Designing a minibinder against cytochrome C4

The binder covers a patch of cytochrome C4, an electron-transfer protein from Pseudomonadota, formed by two helical stretches and the loops beside them. The patch mixes small polar side chains with hydrophobic and acidic ones. Against it lies an 85-residue minibinder, which makes its contacts through its first two helices and the loop that joins them.

Target sequence: MADTAASSPTPNPIPASGSQCLSCHGEDGRPALADVPIIAGQQPIYLANALRHYKNGQRTGGQALVMQEMVKDLTDKDIEELAKWFGEQK

Starting binder sequence: NNAIIERENLREAMFLVRLARHQARSKRLKVRVFKVILRELLRIIKKLSKKNRRRIVRELRKIEKRVLKKFRRAFLRFMRDVLRQ

Predicted starting complex, target first:
């Protein structure tokens, strides 16, 4: 119980639907691999549209197919919540 | 033109190798996503010259040492398919 009074922001965990996004994009949307895009702080509308484009198969190449598999089961509500969550990361 | 295509295919293959290496230790990643990474890597490897395939195989053998148990069956099956190329 020693550190319960620490003055820090309220935890803002990723929505459960997006937990595996962090595997590639990092816990804060800042990935370790240089060629995986940083998505922390981008406009939520842009992120939501990008997720929809991946889900709908509108992007090509091996990395796009990996992203499509990551997002294929997301509902529209999931997409909006994740886009907002990543957009709020610093 | 063929040299440009080979270079682009090698670039994509190397990206997927780096991604597979990074994700081979991921507790969060679902096995089905790891399998898609491997499937797309195999597709690109089939397009590479023999020289560049050998280069990719060397990198892939480094991943085998570190792959999590949940991914191991999928990775070993993938390696078998790559070595048949």
């Amino acid at each position: 119980m020693a550190d319960t009074a620490a003055s820090s922001p309220t935890p803002n965990p990723i929505p459960a639907s997006g937990s595996q996004c962090l595997s590639c994009h990092g816990e804060d949307g800042r990935p370790a691999l240089a060629d995986v895009p940083i998505i922390a702080g981008q406009q939520p509308i842009y992120l939501a549209n990008a997720l929809r484009h991946y889900k709908n198969g509108q992007r090509t190449g091996g990395q796009a197919l990996v992203m499509q598999e990551m997002v294929k089961d997301l509902t529209d509500k999931d997409i909006e919540e994740l886009a907002k969550w990543f957009g709020e990361q610093k | 033109n063929n040299a440009i295509i080979e270079r682009e295919n090698l670039r994509e293959a190397m990206f997927l190798v780096r991604l597979a290496r990074h994700q081979a230790r991921s507790k969060r990643l679902k096995v089905r996503v790891f399998k898609v990474i491997l499937r797309e890597l195999l597709r690109i490897i089939k397009k590479l010259s023999k020289k560049n395939r050998r280069r990719i195989v060397r990198e892939l053998r480094k991943i085998e040492k570190r792959v999590l148990k949940k991914f191991r069956r999928a990775f070993l099956r993938f390696m078998r398919d790559v070595l048949r190329q």

Nothing here is measured in a lab: every structure and every effect comes from a computational prediction.

At the start, the binder's first helix meets the target's Ser23, Cys24, Leu33, Asp35, Val36, Gly62 and Gln63. Its loop lies along target residues that include Ser19, Gln20, Ser23, Glu27 and Met70, and its second helix reaches the stretch from Gly62 to Asp73. Each candidate below carries one substitution in the binder, made on the best design so far and compared with it.

The first candidate, R43E, is predicted to associate with the target about as readily as the starting design. Arg43, in the binder's second helix, only grazes the target's Gly61 and Gly62, and glutamate makes no lasting contact. Reversing a charge at the fringe of the interface seems to matter little, and Arg43 stays.

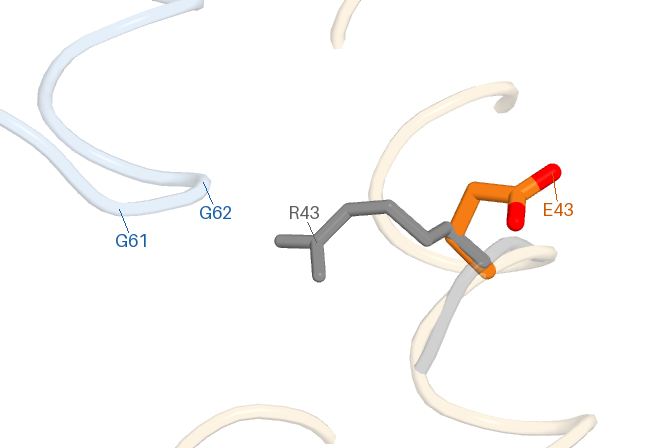
R43E near the target's Gly61 and Gly62, with the old side chain in gray, the new one in orange and target residues in blue. Each close-up shows one of several predicted models, with close polar atoms joined by dashes; the text counts only contacts that most of the models share.

With H22D, the modelled binder holds the target about as firmly as before. His22, in the first helix, rests against the target's Leu33, and aspartate does the same. This contact apparently does not need the histidine ring, but the acid brings no advantage and is not adopted.

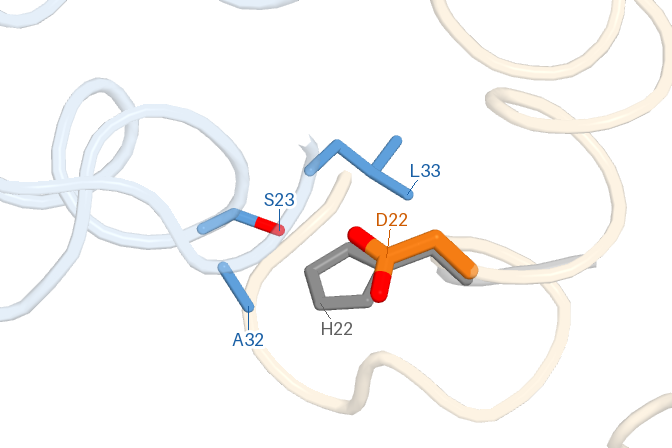
H22D with the target's Ser23, Ala32 and Leu33.

When V36L goes into the binder, predicted affinity falls. Val36, in the second helix, fits against the target's Val66 and Glu69, whereas leucine keeps only Glu69. Both side chains are hydrophobic, but leucine branches farther from the backbone, and its shape may prevent a close fit with Val66. The binder keeps its valine.

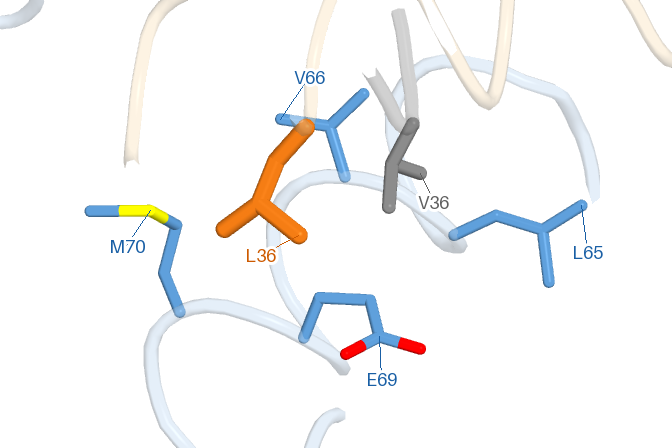
V36L with the target's Leu65, Val66, Glu69 and Met70.

The Q23N candidate is expected to bind more tightly than the best design so far. Gln23, in the binder's first helix, hydrogen-bonds to the side chain and backbone of the target's Ser23 and leans on Ser23 and Cys24. Asparagine, one carbon shorter, keeps only the side-chain bond. Around it, however, the binder's His22 gains a hydrogen bond to the Ser23 backbone, its Arg28 gains one to the target's Ser19 side chain, and its Val33 reaches the target's Glu69. The shorter amide probably lets its neighbours settle closer. Q23N is carried forward.

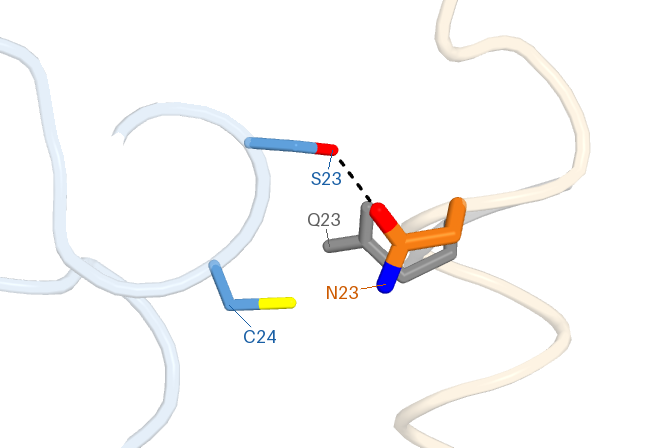
Q23N with the target's Ser23 and Cys24.

Following N23A, the complex is predicted to be less stable. Alanine's methyl group cannot replace the hydrogen bond from the binder's Asn23 to the target's Ser23. The bonds from the binder's Ser26 to Ser23 and from its Arg28 to the target's Ser19 side chain also disappear. This suggests that the amide supports a local polar network and that being small is not enough, so Asn23 stays.

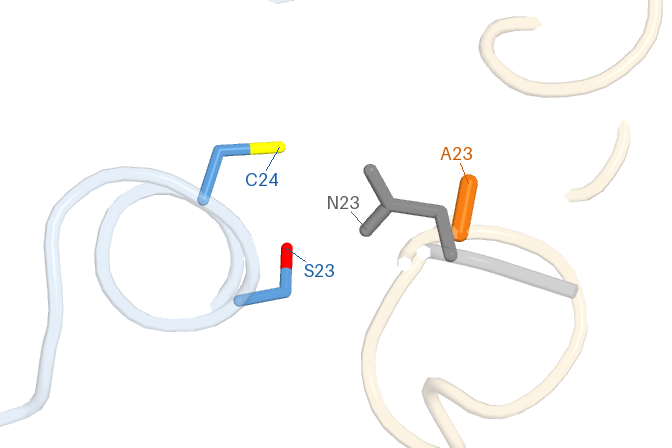
N23A with the target's Ser23 and Cys24.

According to the prediction, the L16F candidate binds better than the best design so far. Leu16, in the first helix, has no consistent contact with the target, while phenylalanine reaches the target's Gly62 and Gln63. The broad ring plausibly covers surface that leucine leaves open, outweighing the contact that the binder's Phe15 loses with the target's Val36. L16F joins Q23N in the design.

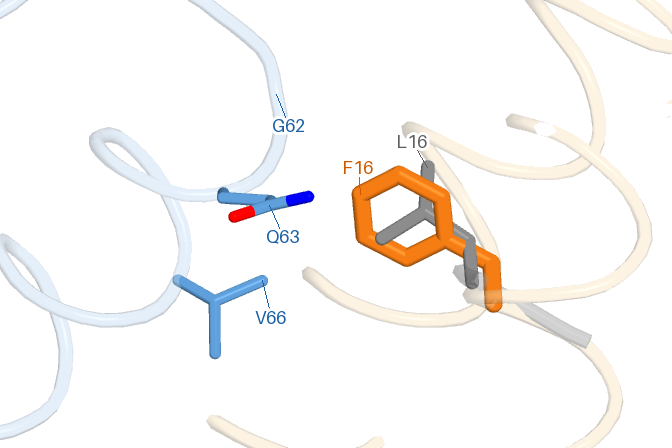
L16F with the target's Gly62, Gln63 and Val66.

The F15Q candidate is predicted to associate as readily as the best design so far. Phe15, in the first helix, lies against the target's Asp35 and Gln63, and glutamine keeps only Asp35. The binder's Phe16 and Glu40 also lose touch with the target's Gly62. These losses carry no evident cost, so an aromatic ring seems dispensable at position 15. The substitution is not adopted.

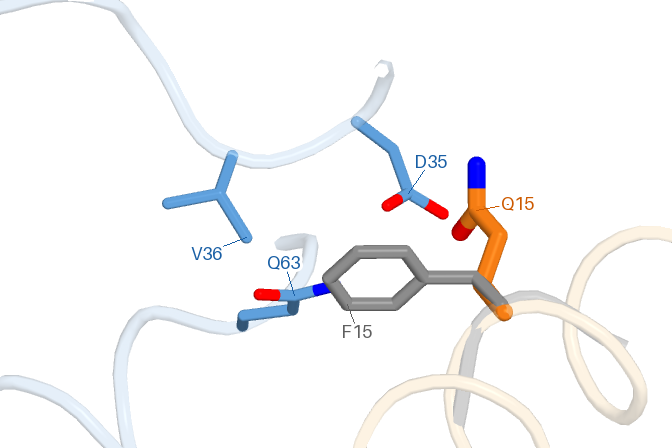
F15Q with the target's Asp35, Val36 and Gln63.

With E40A, the binder is expected to hold the target less firmly. Glu40, in the second helix, stretches across to the target's Gly62 and Leu65, while alanine only brushes Gly62. Glutamate forms no salt bridge here, so its value probably lies in a side chain long enough to cover Leu65. Glu40 is retained.

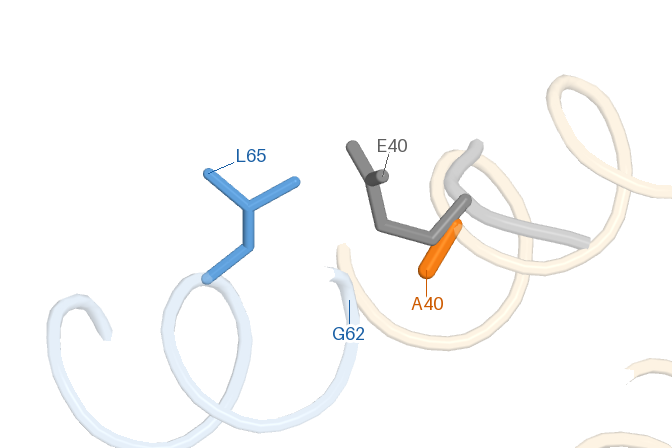
E40A with the target's Gly62 and Leu65.

Putting S26Q into the binder makes predicted affinity fall sharply. Ser26, in the binder's loop, hydrogen-bonds to the target's Ser23. Glutamine still touches that residue but no longer bonds to it, probably because its polar group sits too far out along the side chain. A short hydroxyl appears to suit this close approach much better, and Ser26 stays.

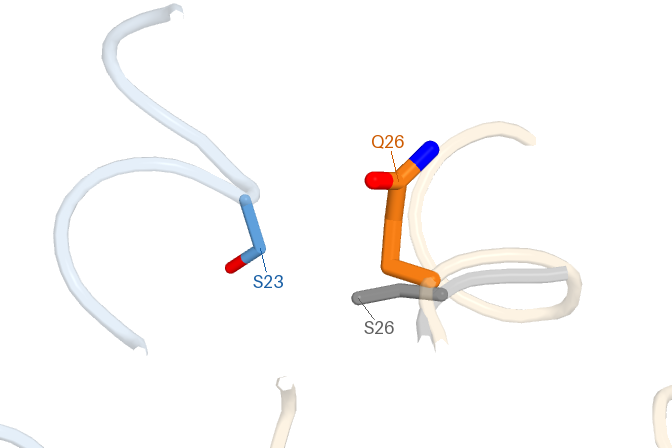
S26Q with the target's Ser23.

The F15K candidate is expected to bind about as well as the best design so far. Like glutamine, lysine keeps the contact with the target's Asp35 and gives up Gln63, and the binder's Phe16 and Glu40 again part from the target's Gly62. Although lysine is positive and Asp35 negative, no salt bridge between them appears. The substitution is set aside.

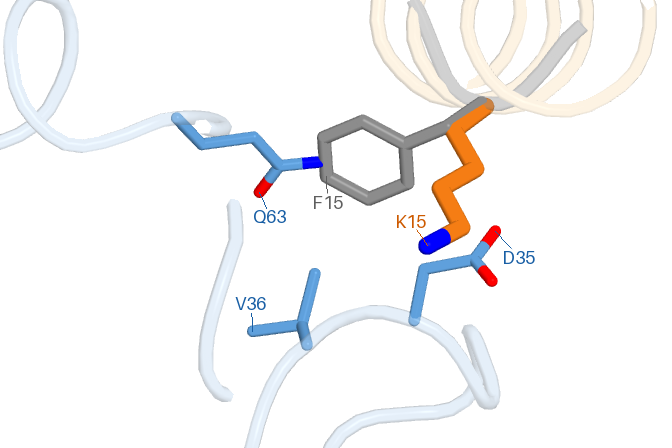
F15K with the target's Asp35, Val36 and Gln63.

Following V36R, the modelled complex is about equally stable. At this stage the binder's Val36 touches the target's Leu65, Val66 and Glu69. Arginine preserves all of these contacts and adds a salt bridge to Glu69, which brings no net gain, perhaps because the binder's Arg32 already pairs with that acid. Set beside V36L, this suggests that contact with Val66 matters more than side-chain size. Val36 remains.

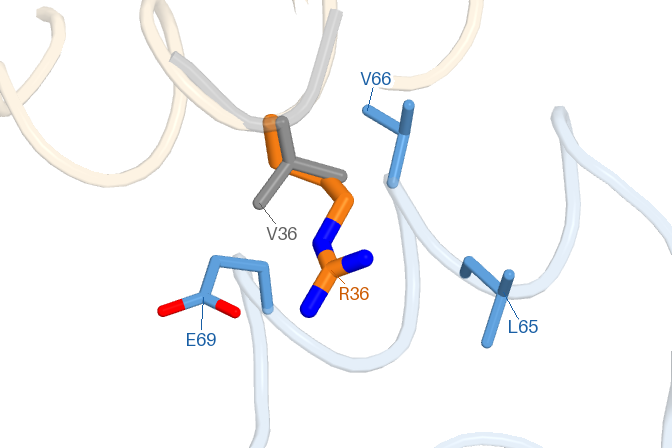
V36R with the target's Leu65, Val66 and Glu69.

By the prediction, the V33T candidate binds much like the best design so far. Threonine has nearly the shape of the second helix's Val33 and keeps its contacts with the target's Glu69 and Met70, while adding a hydrogen bond to the target's Gln20. Meanwhile the binder's Arg28 exchanges its bond to the backbone of the target's Ser19 for simple contact. Gain and loss may cancel, and Val33 is kept.

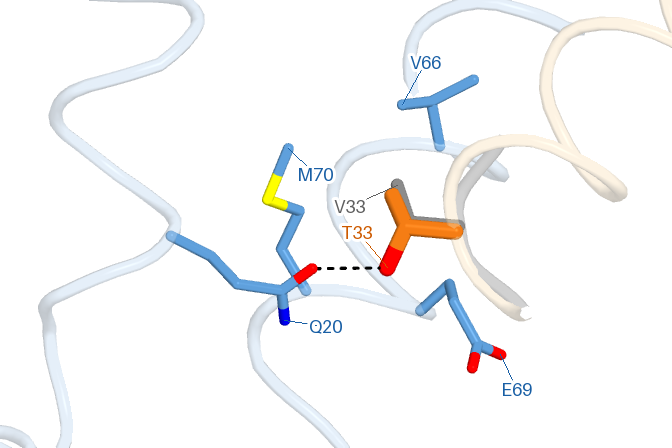
V33T with the target's Gln20, Val66, Glu69 and Met70.

N23A, now made on the design containing Phe16, gives a candidate predicted to associate less readily than the best design so far. The hydrogen bond to the target's Ser23 vanishes again. The binder's Arg28 still touches the target's Ser19 but loses its bonds to both the backbone and the side chain. Seeing this in a second background strengthens the inference that Asn23 helps position the loop, and it stays.

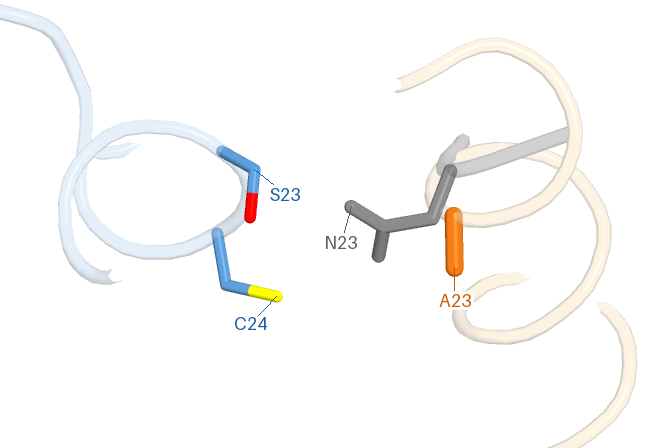
N23A in the Phe16 background, with the target's Ser23 and Cys24.

With L29T, the binder is predicted to hold the target far less firmly. Leu29, in the loop, nestles against the target's Ser23 and Met70. The shorter, more polar threonine loses Met70 and only skims Gln20 and Ser23, and the binder's Arg28 drops its bond to the target's Ser19 side chain. Leucine against methionine is a good hydrophobic match that likely anchors the loop. Leu29 is retained.

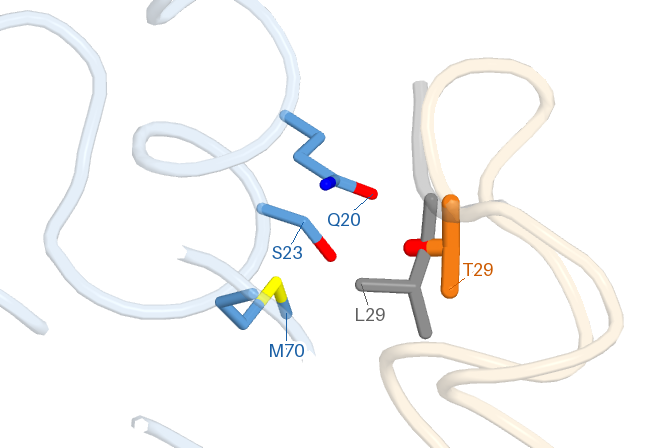
L29T with the target's Gln20, Ser23 and Met70.

When F15V enters the binder, computed affinity rises. Valine keeps phenylalanine's contacts with the target's Asp35 and Gln63, and the binder's Leu19 now reaches Gln63 too. The binder's Phe16 and Glu40 lose the target's Gly62, as they do with glutamine or lysine at position 15, but of these replacements only valine preserves the Gln63 contact. A compact hydrophobic side chain may let the first helix sit more snugly there. F15V is carried forward alongside L16F and Q23N.

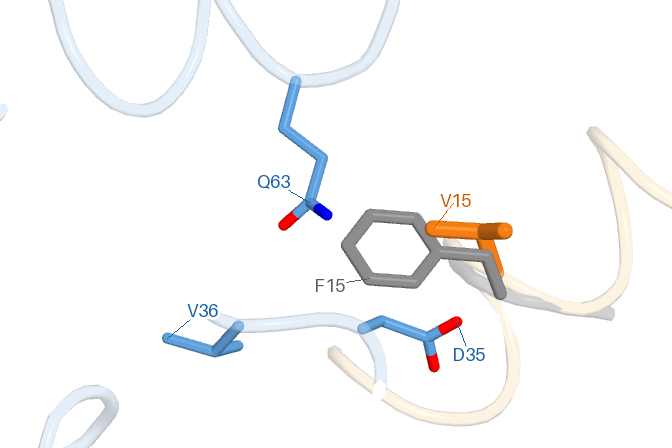
F15V with the target's Asp35, Val36 and Gln63.

The L10F candidate is expected to bind as well as the best design so far. Position 10 is in the first helix, but neither leucine nor phenylalanine there keeps any contact with the target. Unlike at position 16, the ring appears to have no target surface within reach. Leu10 stays.

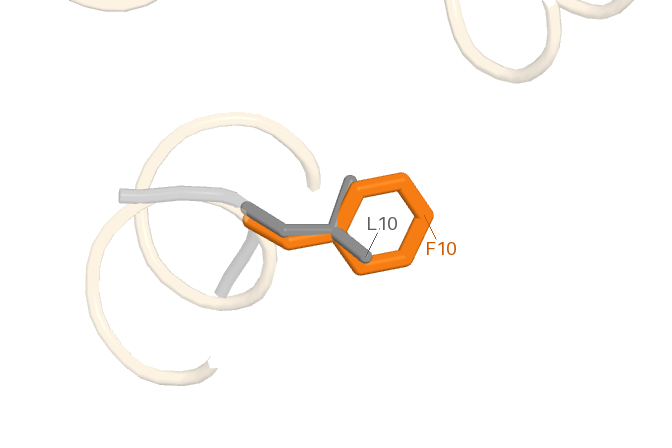
L10F, with no target residue close enough to be drawn.

Following L29Q, the predicted complex is much less stable. In place of leucine's close fit with the target's Ser23 and Met70, glutamine makes only glancing contact with Gln20, Ser23, Cys24 and Met70. Hydrogen bonds from the binder's Arg28 to the target's Ser19 side chain and from its Lys30 backbone to Gln20 are lost, as is the contact of its Leu19 with Gln63. The return of the binder's Phe16 and Glu40 to the target's Gly62 does not compensate. Since polar replacements of different lengths both fare badly, hydrophobic character is probably what counts, and Leu29 is kept.

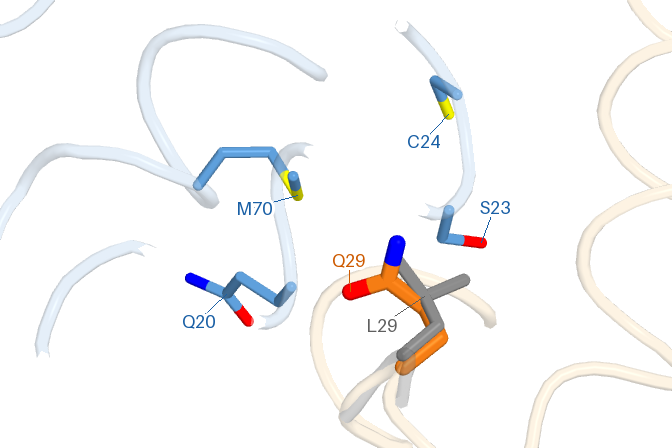
L29Q with the target's Gln20, Ser23, Cys24 and Met70.

According to the prediction, the K27S candidate binds about the same as the best design so far. Lys27 sits in the binder's loop between Ser26 and Arg28, yet neither it nor serine engages the target consistently. Its length and charge seem unimportant to the interface, and the substitution is not adopted.

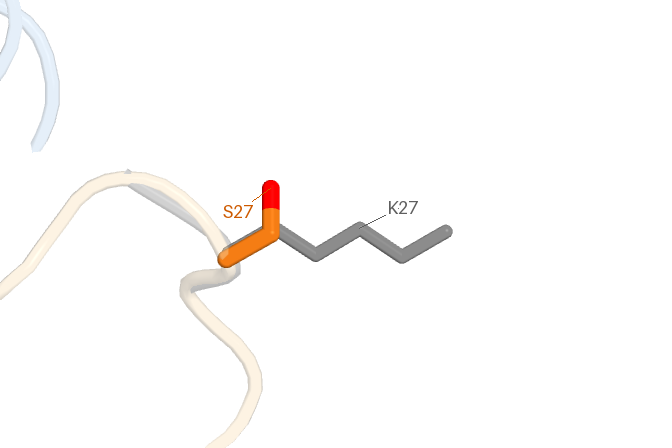
K27S, with no target residue close enough to be drawn.

The best design overall carries F15V, L16F and Q23N, all in the first helix. It is predicted to bind far better than the starting design, and its interface is modelled with confidence.

Final binder sequence: NNAIIERENLREAMVFVRLARHNARSKRLKVRVFKVILRELLRIIKKLSKKNRRRIVRELRKIEKRVLKKFRRAFLRFMRDVLRQ

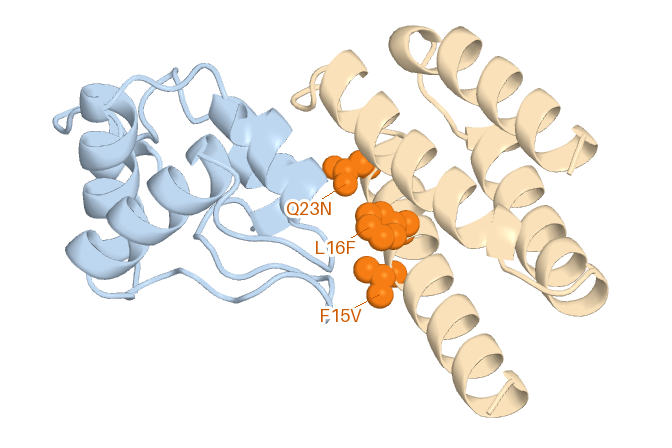
The whole final complex, with the target in pale blue, the binder in pale orange and the side chains that differ from the start as orange spheres.

Against this target, the predictions favor a binder whose loop fits closely around the target's Ser23 and Met70. That means hydrophobic leucine at binder position 29, with short hydrogen-bonding side chains nearby: serine at 26 and asparagine at 23. A polar residue at 29 and glutamine at 26 are the costliest substitutions tried, and alanine at 23 is also one to avoid.

Over the target's Gln63, the predictions favor a compact hydrophobic valine at binder position 15 beside an aromatic ring at 16. In the second helix, they favor a side chain at 36 that stays against the target's Val66, as valine and arginine do and leucine does not, and one at 40 long enough to reach the target's Leu65. The final model also pairs the binder's Arg18 with the target's Asp35, Arg28 with Glu27, and Arg32 with Glu69 and Asp73, although no candidate tests those arginines. Binder positions 10, 22, 27, 33 and 43 tolerate the substitutions tried, and an extra salt bridge or hydrogen bond does not by itself ensure tighter predicted binding.